# Designing a minibinder against an ESAT-6-like protein

The target is an ESAT-6-like protein from Actinomycetota.

Target sequence: MNGIRVTPEQLATLSGRLNSGSATIEGELRAMAGALAPLGTDWAGMAQQRFEMLWAEWQKSAEGLHQALTGIAQLLNQASINYAEAERQIAASFGRG

Starting binder sequence: SDAEEALDLFERLHRRTRRLYMEQFDILHEAIAALPPGSPERAALGRALAEAREFLERDVARGDRRRDEVGAEMFEALRERARRS

Predicted complex (target, then binder):
């Protein structure tokens, strides 16, 4: 619209939002682990074993997605740095107006 | 019961994390749209987004089915135990 489609600050902000979302998800996983810990042995045996398998499977899937989102946030942060450098080089070439 | 509470906690966690993942994809789309077409940064984010989306679509659907199956098995085991007591 007014020429600038992307700014380093915008990209850095988006990277921070991704990291915050990933941290929130990670916090939910920890909160669940904490909530499960005091549950007693009333359900011990087959029922507990089945749930532990479900929980382990789900945690593994969540870890994979968390790692992917973290990598994307890192890529976006690197893009912010690259655009800040390019902007400085352009400004130096033409002088600031 | 503890089993019912555990499944209830898991259900709430699954629902909340699914919503949070969808919000993350909205942010990724915004970030990609902000980058110039053809830039190496946009291409890298696009590849990463495709991987994360494929993972989410496959594993969320599988997880829903797996959760229901395991839940039924858990409650059947508990009912069988109660009948023997």
């Amino acid at each position: 619209m007014n020429g600038i489609r992307v700014t380093p600050e915008q990209l850095a902000t988006l990277s921070g939002r991704l990291n915050s979302g990933s941290a929130t998800i990670e916090g939910e996983l920890r909160a669940m682990a904490g909530a499960l810990a005091p549950l007693g042995t009333d359900w011990a045996g087959m029922a507990q074993q089945r749930f532990e398998m479900l929980w382990a499977e789900w945690q593994k899937s969540a870890e994979g997605l968390h790692q992917a989102l973290t990598g994307i946030a890192q890529l976006l942060n690197q893009a912010s740095i690259n655009y800040a450098e390019a902007e400085r080089q352009i400004a130096a070439s033409f002088g600031r107006g | 019961s503890d089993a019912e509470e555990a499944l209830d906690l898991f259900e709430r966690l699954h629902r909340r994390t699914r919503r949070l993942y969808m919000e993350q994809f909205d942010i990724l789309h915004e970030a990609i749209a902000a980058l110039p077409p053809g830039s190496p940064e946009r291409a890298a984010l696009g590849r990463a987004l495709a991987e994360a989306r494929e993972f989410l679509e496959r594993d969320v659907a599988r997880g829903d089915r797996r959760r229901d199956e395991v839940g039924a098995e858990m409650f059947e085991a508990l009912r069988e135990r109660a009948r023997r007591s």

Every structure and outcome described here comes from computational prediction, not from measurement.

## Along the binder's two helices

What do the binder mutations Ala48→Ile and Phe55→Gln do? Ala48 touches target Ile72, and Phe55 lies across target Ser61, Gly64 and Leu65. The pair scores far below the baseline, meaning the best design so far. Ile48 still reaches Ile72, but Gln55 finds no lasting partner, suggesting that a polar amide is a poor substitute for the ring.

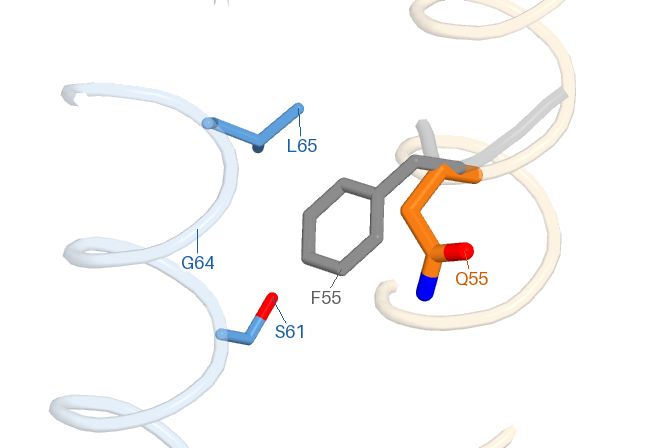
Phe55→Gln beside target Ser61, Gly64 and Leu65, with the old side chain gray, the new one orange and target residues blue. The close-ups each come from a single predicted structure, whose polar contacts are dashed; the description keeps to bonds found in a majority of the models.

How about Gln24→Ala with Val70→Thr? Gln24 hydrogen-bonds to the backbone of target Leu18, while Val70 meets target Arg50 and Leu54. Predicted affinity decreases sharply, and the binder cannot be placed reliably. Losing the hydrogen bond could be responsible, as could making position 70 polar.

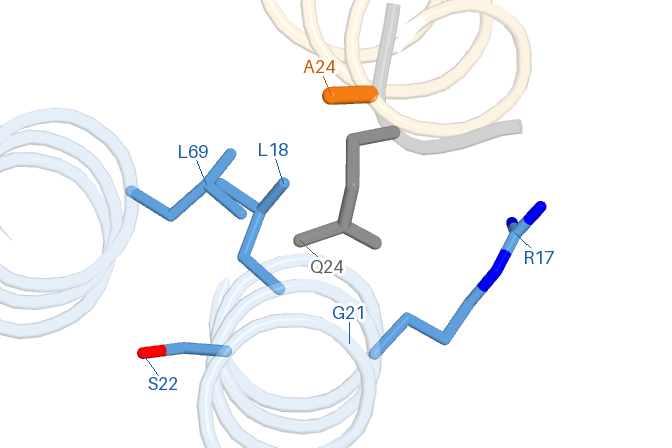
Gln24→Ala with target Leu18, Gly21 and Leu69.

Do Glu5→Tyr and Leu45→Met make a difference? Glu5 rests on target Leu39, and Leu45 on target Leu75 and Leu76. This trial scores level with the baseline, which stays. Both replacements keep those partners, and Met45 adds target Ile72, so both sites seem tolerant.

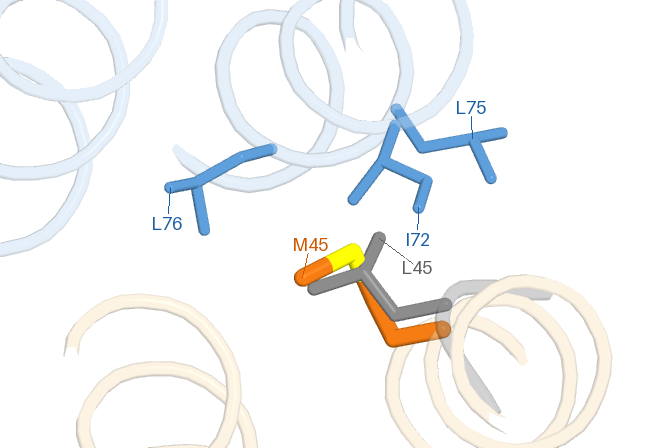
Leu45→Met with target Ile72, Leu75 and Leu76.

What follows from Asp2→Ser and Ala48→Asn? Asp2 contacts target Leu39, Gly40 and Trp43, close to the like-charged Asp42, and Ala48 touches target Ile72. The modelled interface deteriorates. Ser2 gains a hydrogen bond to Asp42 but leaves Gly40 and Trp43. Asn48 sets an amide against target Ile72 and Leu75, probably an awkward match for those oily side chains.

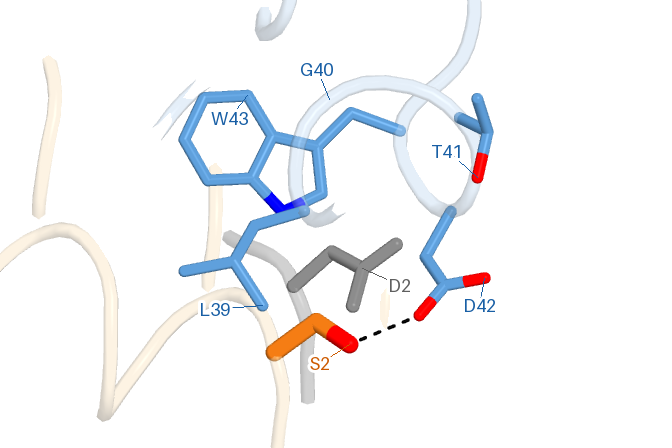
Asp2→Ser with the target loop from Leu39 to Trp43.

What if Pro36→Tyr and Ala44→Phe add aromatic rings? Pro36 sits against target Tyr83, while Ala44 only grazes target Leu75. The design scores far below the baseline, with no dependable binding arrangement. The rings may crowd the site, or the binder's loop may need proline's stiffness.

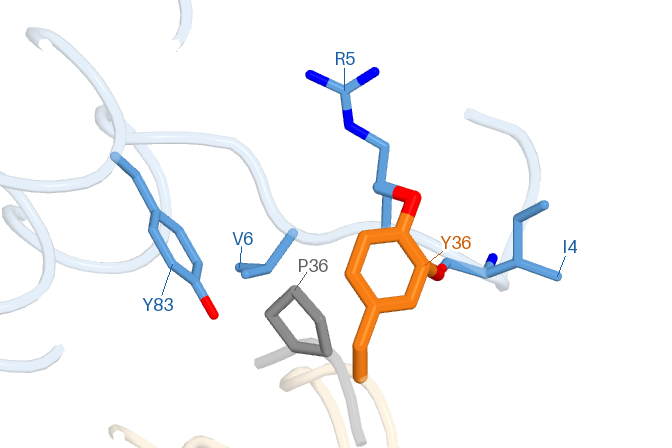
Pro36→Tyr with target Val6 and Tyr83.

## The target helices around Trp58 and Arg17

How do Ala3→Pro and Tyr21→Phe fare? Ala3 touches target Trp43, and Tyr21 lies among target Ile25, Leu65 and Leu69. Predicted affinity increases, and both mutations enter the baseline. Phe21 keeps those partners and adds target Trp58, Ala62 and His66, plausibly because a ring without a hydroxyl settles better into nonpolar surroundings. Pro3 may contribute too: it stays on Trp43, which now hydrogen-bonds to the backbone of binder Ser1.

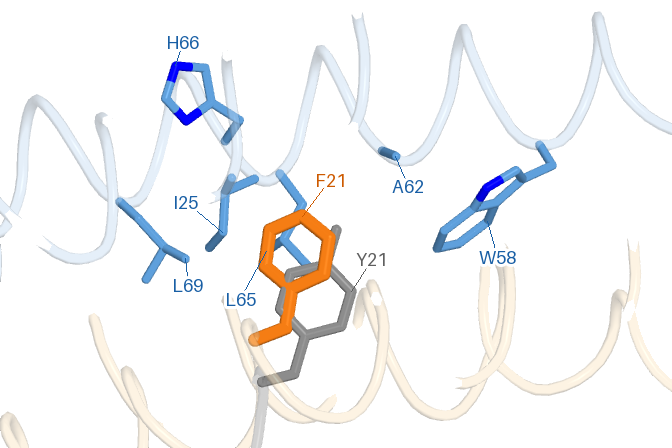
Tyr21→Phe among target Ile25, Trp58, Ala62, Leu65, His66 and Leu69.

What happens with Gln24→Asp and Glu30→Asn? Gln24 hydrogen-bonds to target Leu18 and Ser22, while Glu30 touches target Leu14 and forms a salt bridge with target Arg17. The modelled interface deteriorates. The binder shifts, Asp24 takes over the salt bridge, and Asn30 loses touch. The new charge pair apparently cannot repay the lost packing and hydrogen bonds.

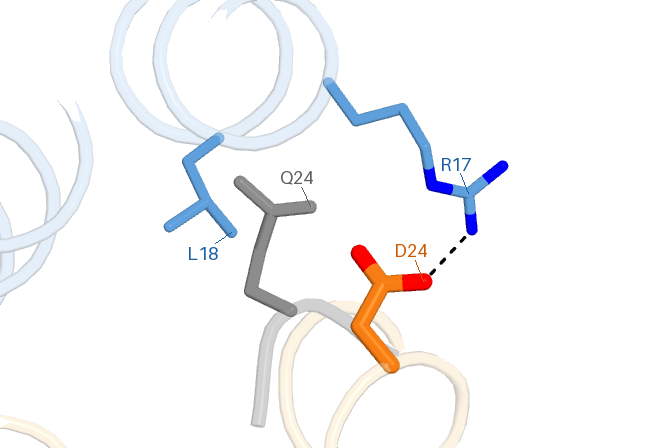
Gln24→Asp near target Arg17 and Leu18, with the old binder overlaid on the new pose.

Does pairing His14→Phe with Leu78→Arg matter? Binder His14 leans on target Trp58, and Leu78 brushes target Ala47. Predicted affinity is essentially unchanged, and neither mutation is kept. Phe14 meets the same tryptophan and Arg78 has no stable contact, so the exchange seems to alter little.

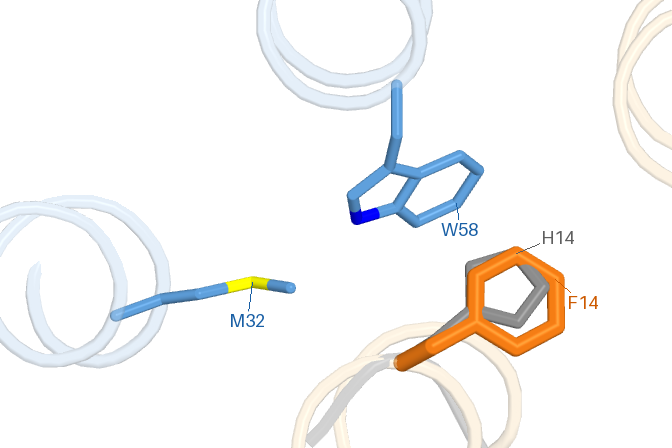
His14→Phe with target Met32 and Trp58.

Where do Glu30→Arg and Phe55→Leu lead? Glu30 pairs with target Arg17, and Phe55 covers target Ser61 and Leu65. This trial scores below the baseline. Arg30 puts a positive charge near Arg17, and the smaller Leu55 reaches only Leu65. Either could account for the decrease.

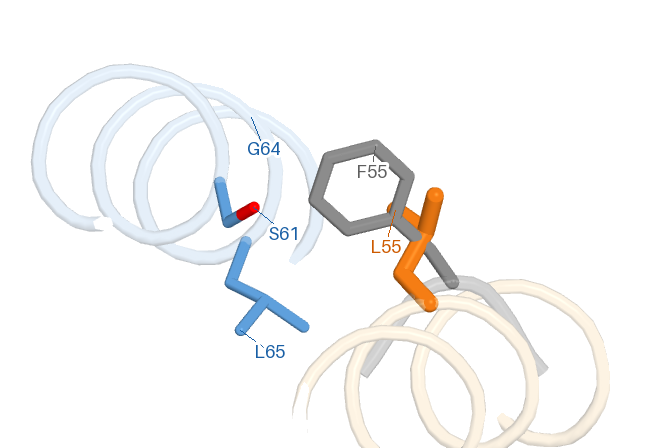
Phe55→Leu with target Ser61, Gly64 and Leu65.

And if Glu30→Arg comes with Leu35→Lys? Glu30 has its salt bridge, while binder Leu35 contacts target Leu11. Predicted affinity decreases steeply. Arg30 again neighbours target Arg17, and Lys35 leaves Leu11, merely skimming target Leu76. Since the previous trial shares Arg30, the larger drop suggests that a charge at position 35 is costly.

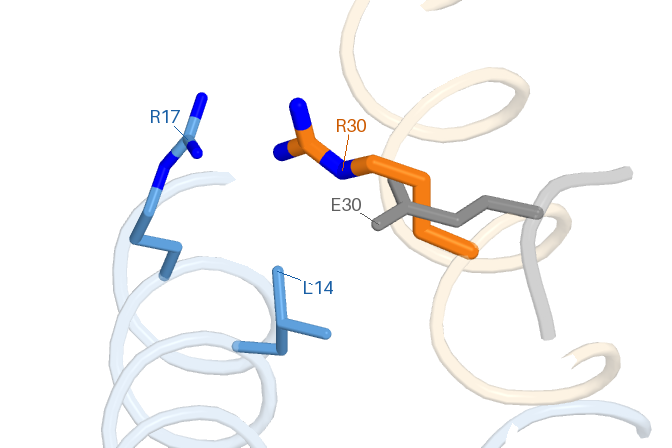
Glu30→Arg with target Leu14 and Arg17.

## The nonpolar face and its rim

What comes of Leu45→Ala with Val60→Thr? Leu45 lies on target Leu75 and Leu76, and Val60 on target Trp58. The modelled interface holds steady, and the baseline is retained. Ala45 makes only glancing contacts and Thr60 none that last. Binder Leu28 and Ile32 pick up target Leu69 and Leu76, which may compensate.

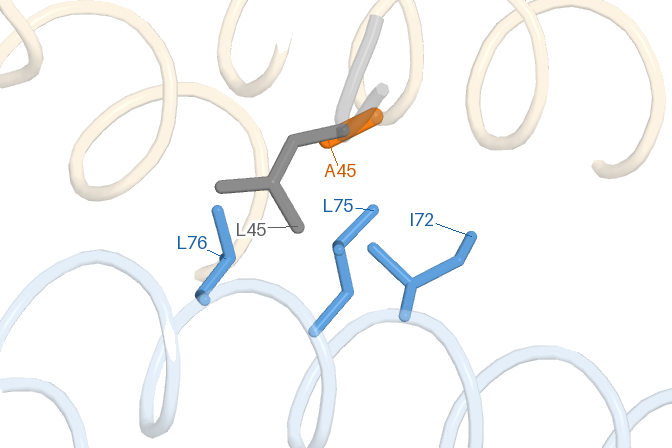
Leu45→Ala with target Ile72, Leu75 and Leu76.

How does the interface respond to Gln24→Trp and Ala48→Ile? Gln24 nestles against target Leu18, Gly21, Ile25 and Leu69, and Ala48 against target Ile72. The design scores far below the baseline, and no trustworthy complex emerges. Crowding is a reasonable guess, but Ile48 also featured in the first trial's large drop, so tryptophan cannot take all the blame.

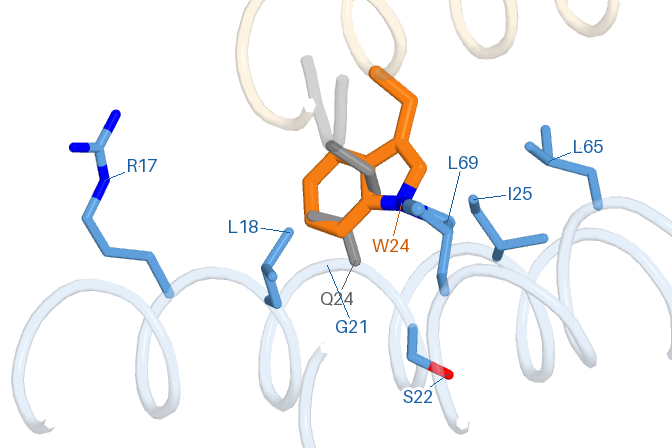
Gln24→Trp with target Leu18, Gly21, Ile25 and Leu69.

What about Phe10→Met and Glu41→Leu? Phe10 spans target Met32, Leu36, Leu54, Trp55 and Trp58, while Glu41 touches target Ala79. Predicted affinity stays about the same, so the baseline stands. Met10 gives up Met32 and Trp58 but gains target Phe51, and Leu41 hardly reaches Ala79. A flexible hydrophobic side chain can evidently stand in for this ring.

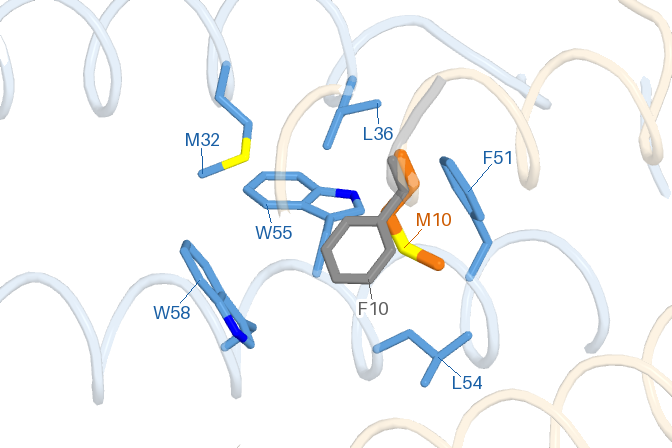
Phe10→Met among target Met32, Leu36, Phe51, Leu54, Trp55 and Trp58.

What does His14→Arg do alongside Glu30→Arg? His14 rests on target Trp58, and Glu30 contacts target Leu14 and Arg17. The modelled interface improves, making this the new baseline. Arg14 stays on Trp58, while Arg30 sits by the like-charged Arg17. Elsewhere, binder Ser1 hydrogen-bonds to target Asp42, and binder Leu28 gains target Leu69 and Ala73. The mutated residues' own contacts do not explain the gain, but the salt bridge appears dispensable.

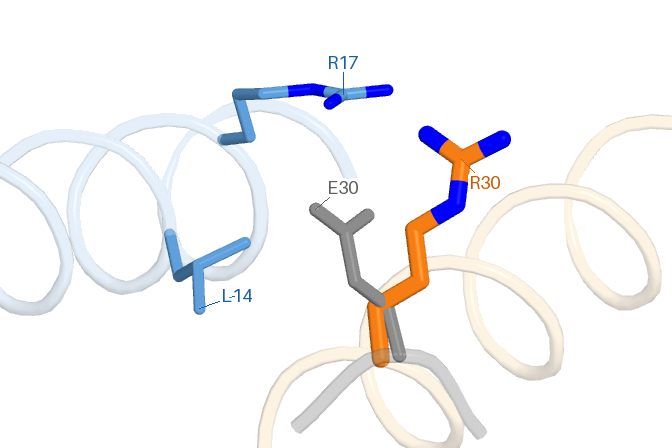
Glu30→Arg beside target Leu14 and Arg17.

How does Phe21→Val combine with the reversal Arg30→Glu? Phe21 touches target Ile25, Ala62, Leu65, His66 and Leu69, and Arg30 lies near target Arg17. Predicted affinity decreases. The salt bridge returns, but Val21 retains only Leu69, so the loss of the ring's packing is the likelier cause.

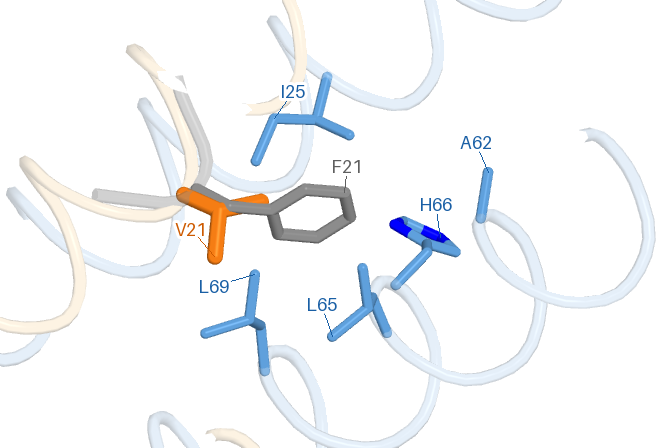
Phe21→Val with target Ile25, Ala62, Leu65, His66 and Leu69.

## Toward the two ends of the binding site

Do Arg14→Thr and Glu41→Tyr change the picture? Arg14 contacts target Trp58, and Glu41 target Ala79. The pair scores on a par with the baseline and is not carried forward. Both contacts survive, and Tyr41 adds a hydrogen bond to target Asn82, suggesting that these positions accept varied chemistry.

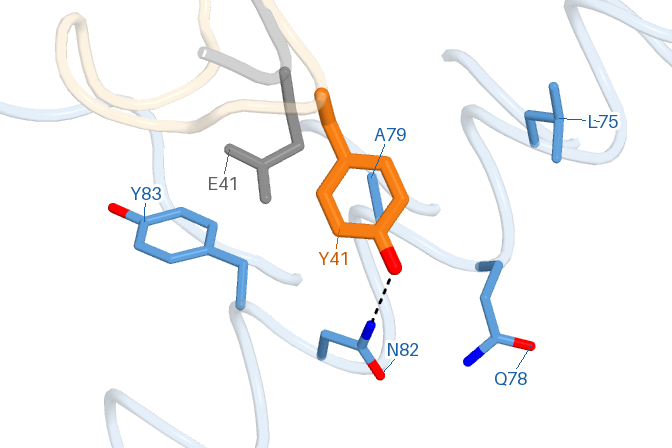
Glu41→Tyr with target Ala79, Asn82 and Tyr83.

What is the effect of Ala31→Arg and Arg62→Ile? Ala31 sits against target Leu14 and Leu76, while binder Arg62 forms a salt bridge with target Glu57 and a hydrogen bond with target Ser61. The modelled interface deteriorates badly. Arg31 keeps only Leu14, and Ile62 loses both polar links. A long, charged side chain probably suits those leucines poorly, though the lost links may matter as much.

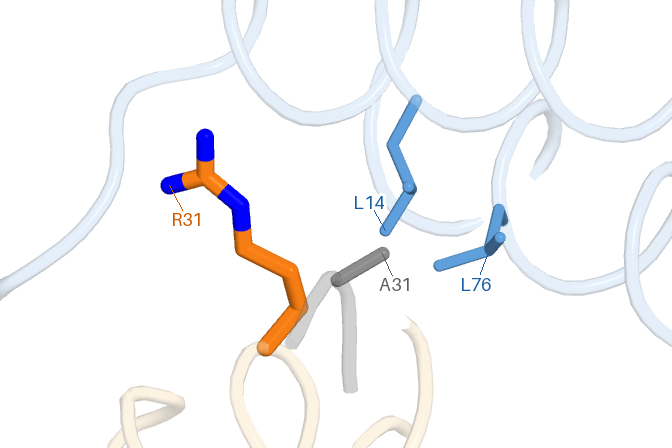
Ala31→Arg with target Leu14 and Leu76.

What do Ala6→Phe and Ala52→Gly bring? Ala6 tucks against target Trp43 and Phe51, and Ala52 lightly contacts target Leu65 and Leu69. The result scores below the baseline. Phe6 reaches target Leu36 and Leu39 but leaves Trp43, and binder Leu7 and Phe10 lose Phe51. The ring may displace its neighbours, while glycine may loosen the second helix.

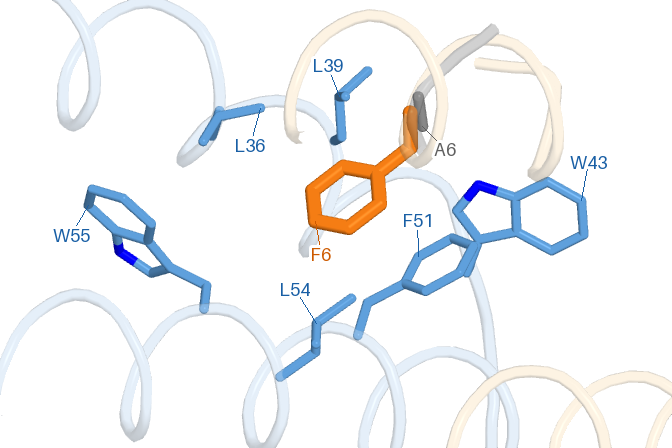
Ala6→Phe with target Leu36, Leu39, Trp43 and Phe51.

How do Leu28→Ala and Ala77→Ile play out? Binder Leu28 touches target Leu18, Leu69, Ile72 and Ala73, whereas Ala77 has no regular partner. Predicted affinity increases, and both mutations join the baseline. Ala28 only brushes Leu18 and Ile72, while Ile77 reaches target Met46 and Ala47. That added patch may explain the gain, or the smaller Ala28 may let the helices settle differently.

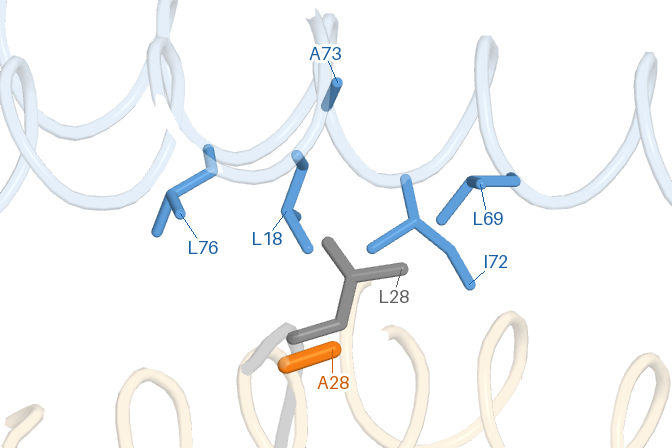
Leu28→Ala with target Leu18, Leu69, Ile72 and Ala73.

## The whole interface

The best design carries Ala3→Pro, His14→Arg, Tyr21→Phe, Leu28→Ala, Glu30→Arg and Ala77→Ile. It scores far above the starting binder, and its interface is predicted with confidence.

Final binder sequence: SDPEEALDLFERLRRRTRRLFMEQFDIAHRAIAALPPGSPERAALGRALAEAREFLERDVARGDRRRDEVGAEMFEILRERARRS

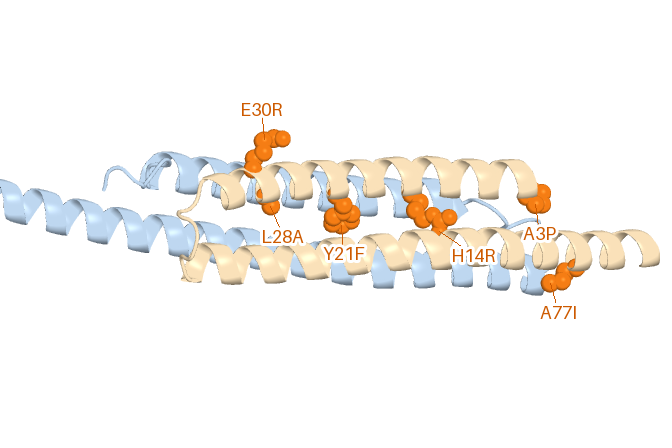
The final complex, with the target pale blue, the binder pale orange and the side chains that differ from the start as orange spheres.

The predictions favor a long, mostly hydrophobic face, although paired mutations leave each position's role an inference. In the middle, they favor binder Phe21 against target Ile25 and Leu65, Phe55 over target Ser61 and Leu65, and phenylalanine or methionine at position 10. Toward the ends, they favor nonpolar side chains such as binder Leu35 by target Leu11 and Ile77 by target Met46 and Ala47.

Binder positions 6, 31 and 48 look best as alanine, position 24 as glutamine and position 36 as proline. Positions 14, 41 and 45 are more forgiving, and a salt bridge to target Arg17 seems optional. The changes to avoid are added bulk at those snug alanines, smaller side chains in place of the rings at 21 and 55, and charges at 31 or 35, where the binder faces target leucines.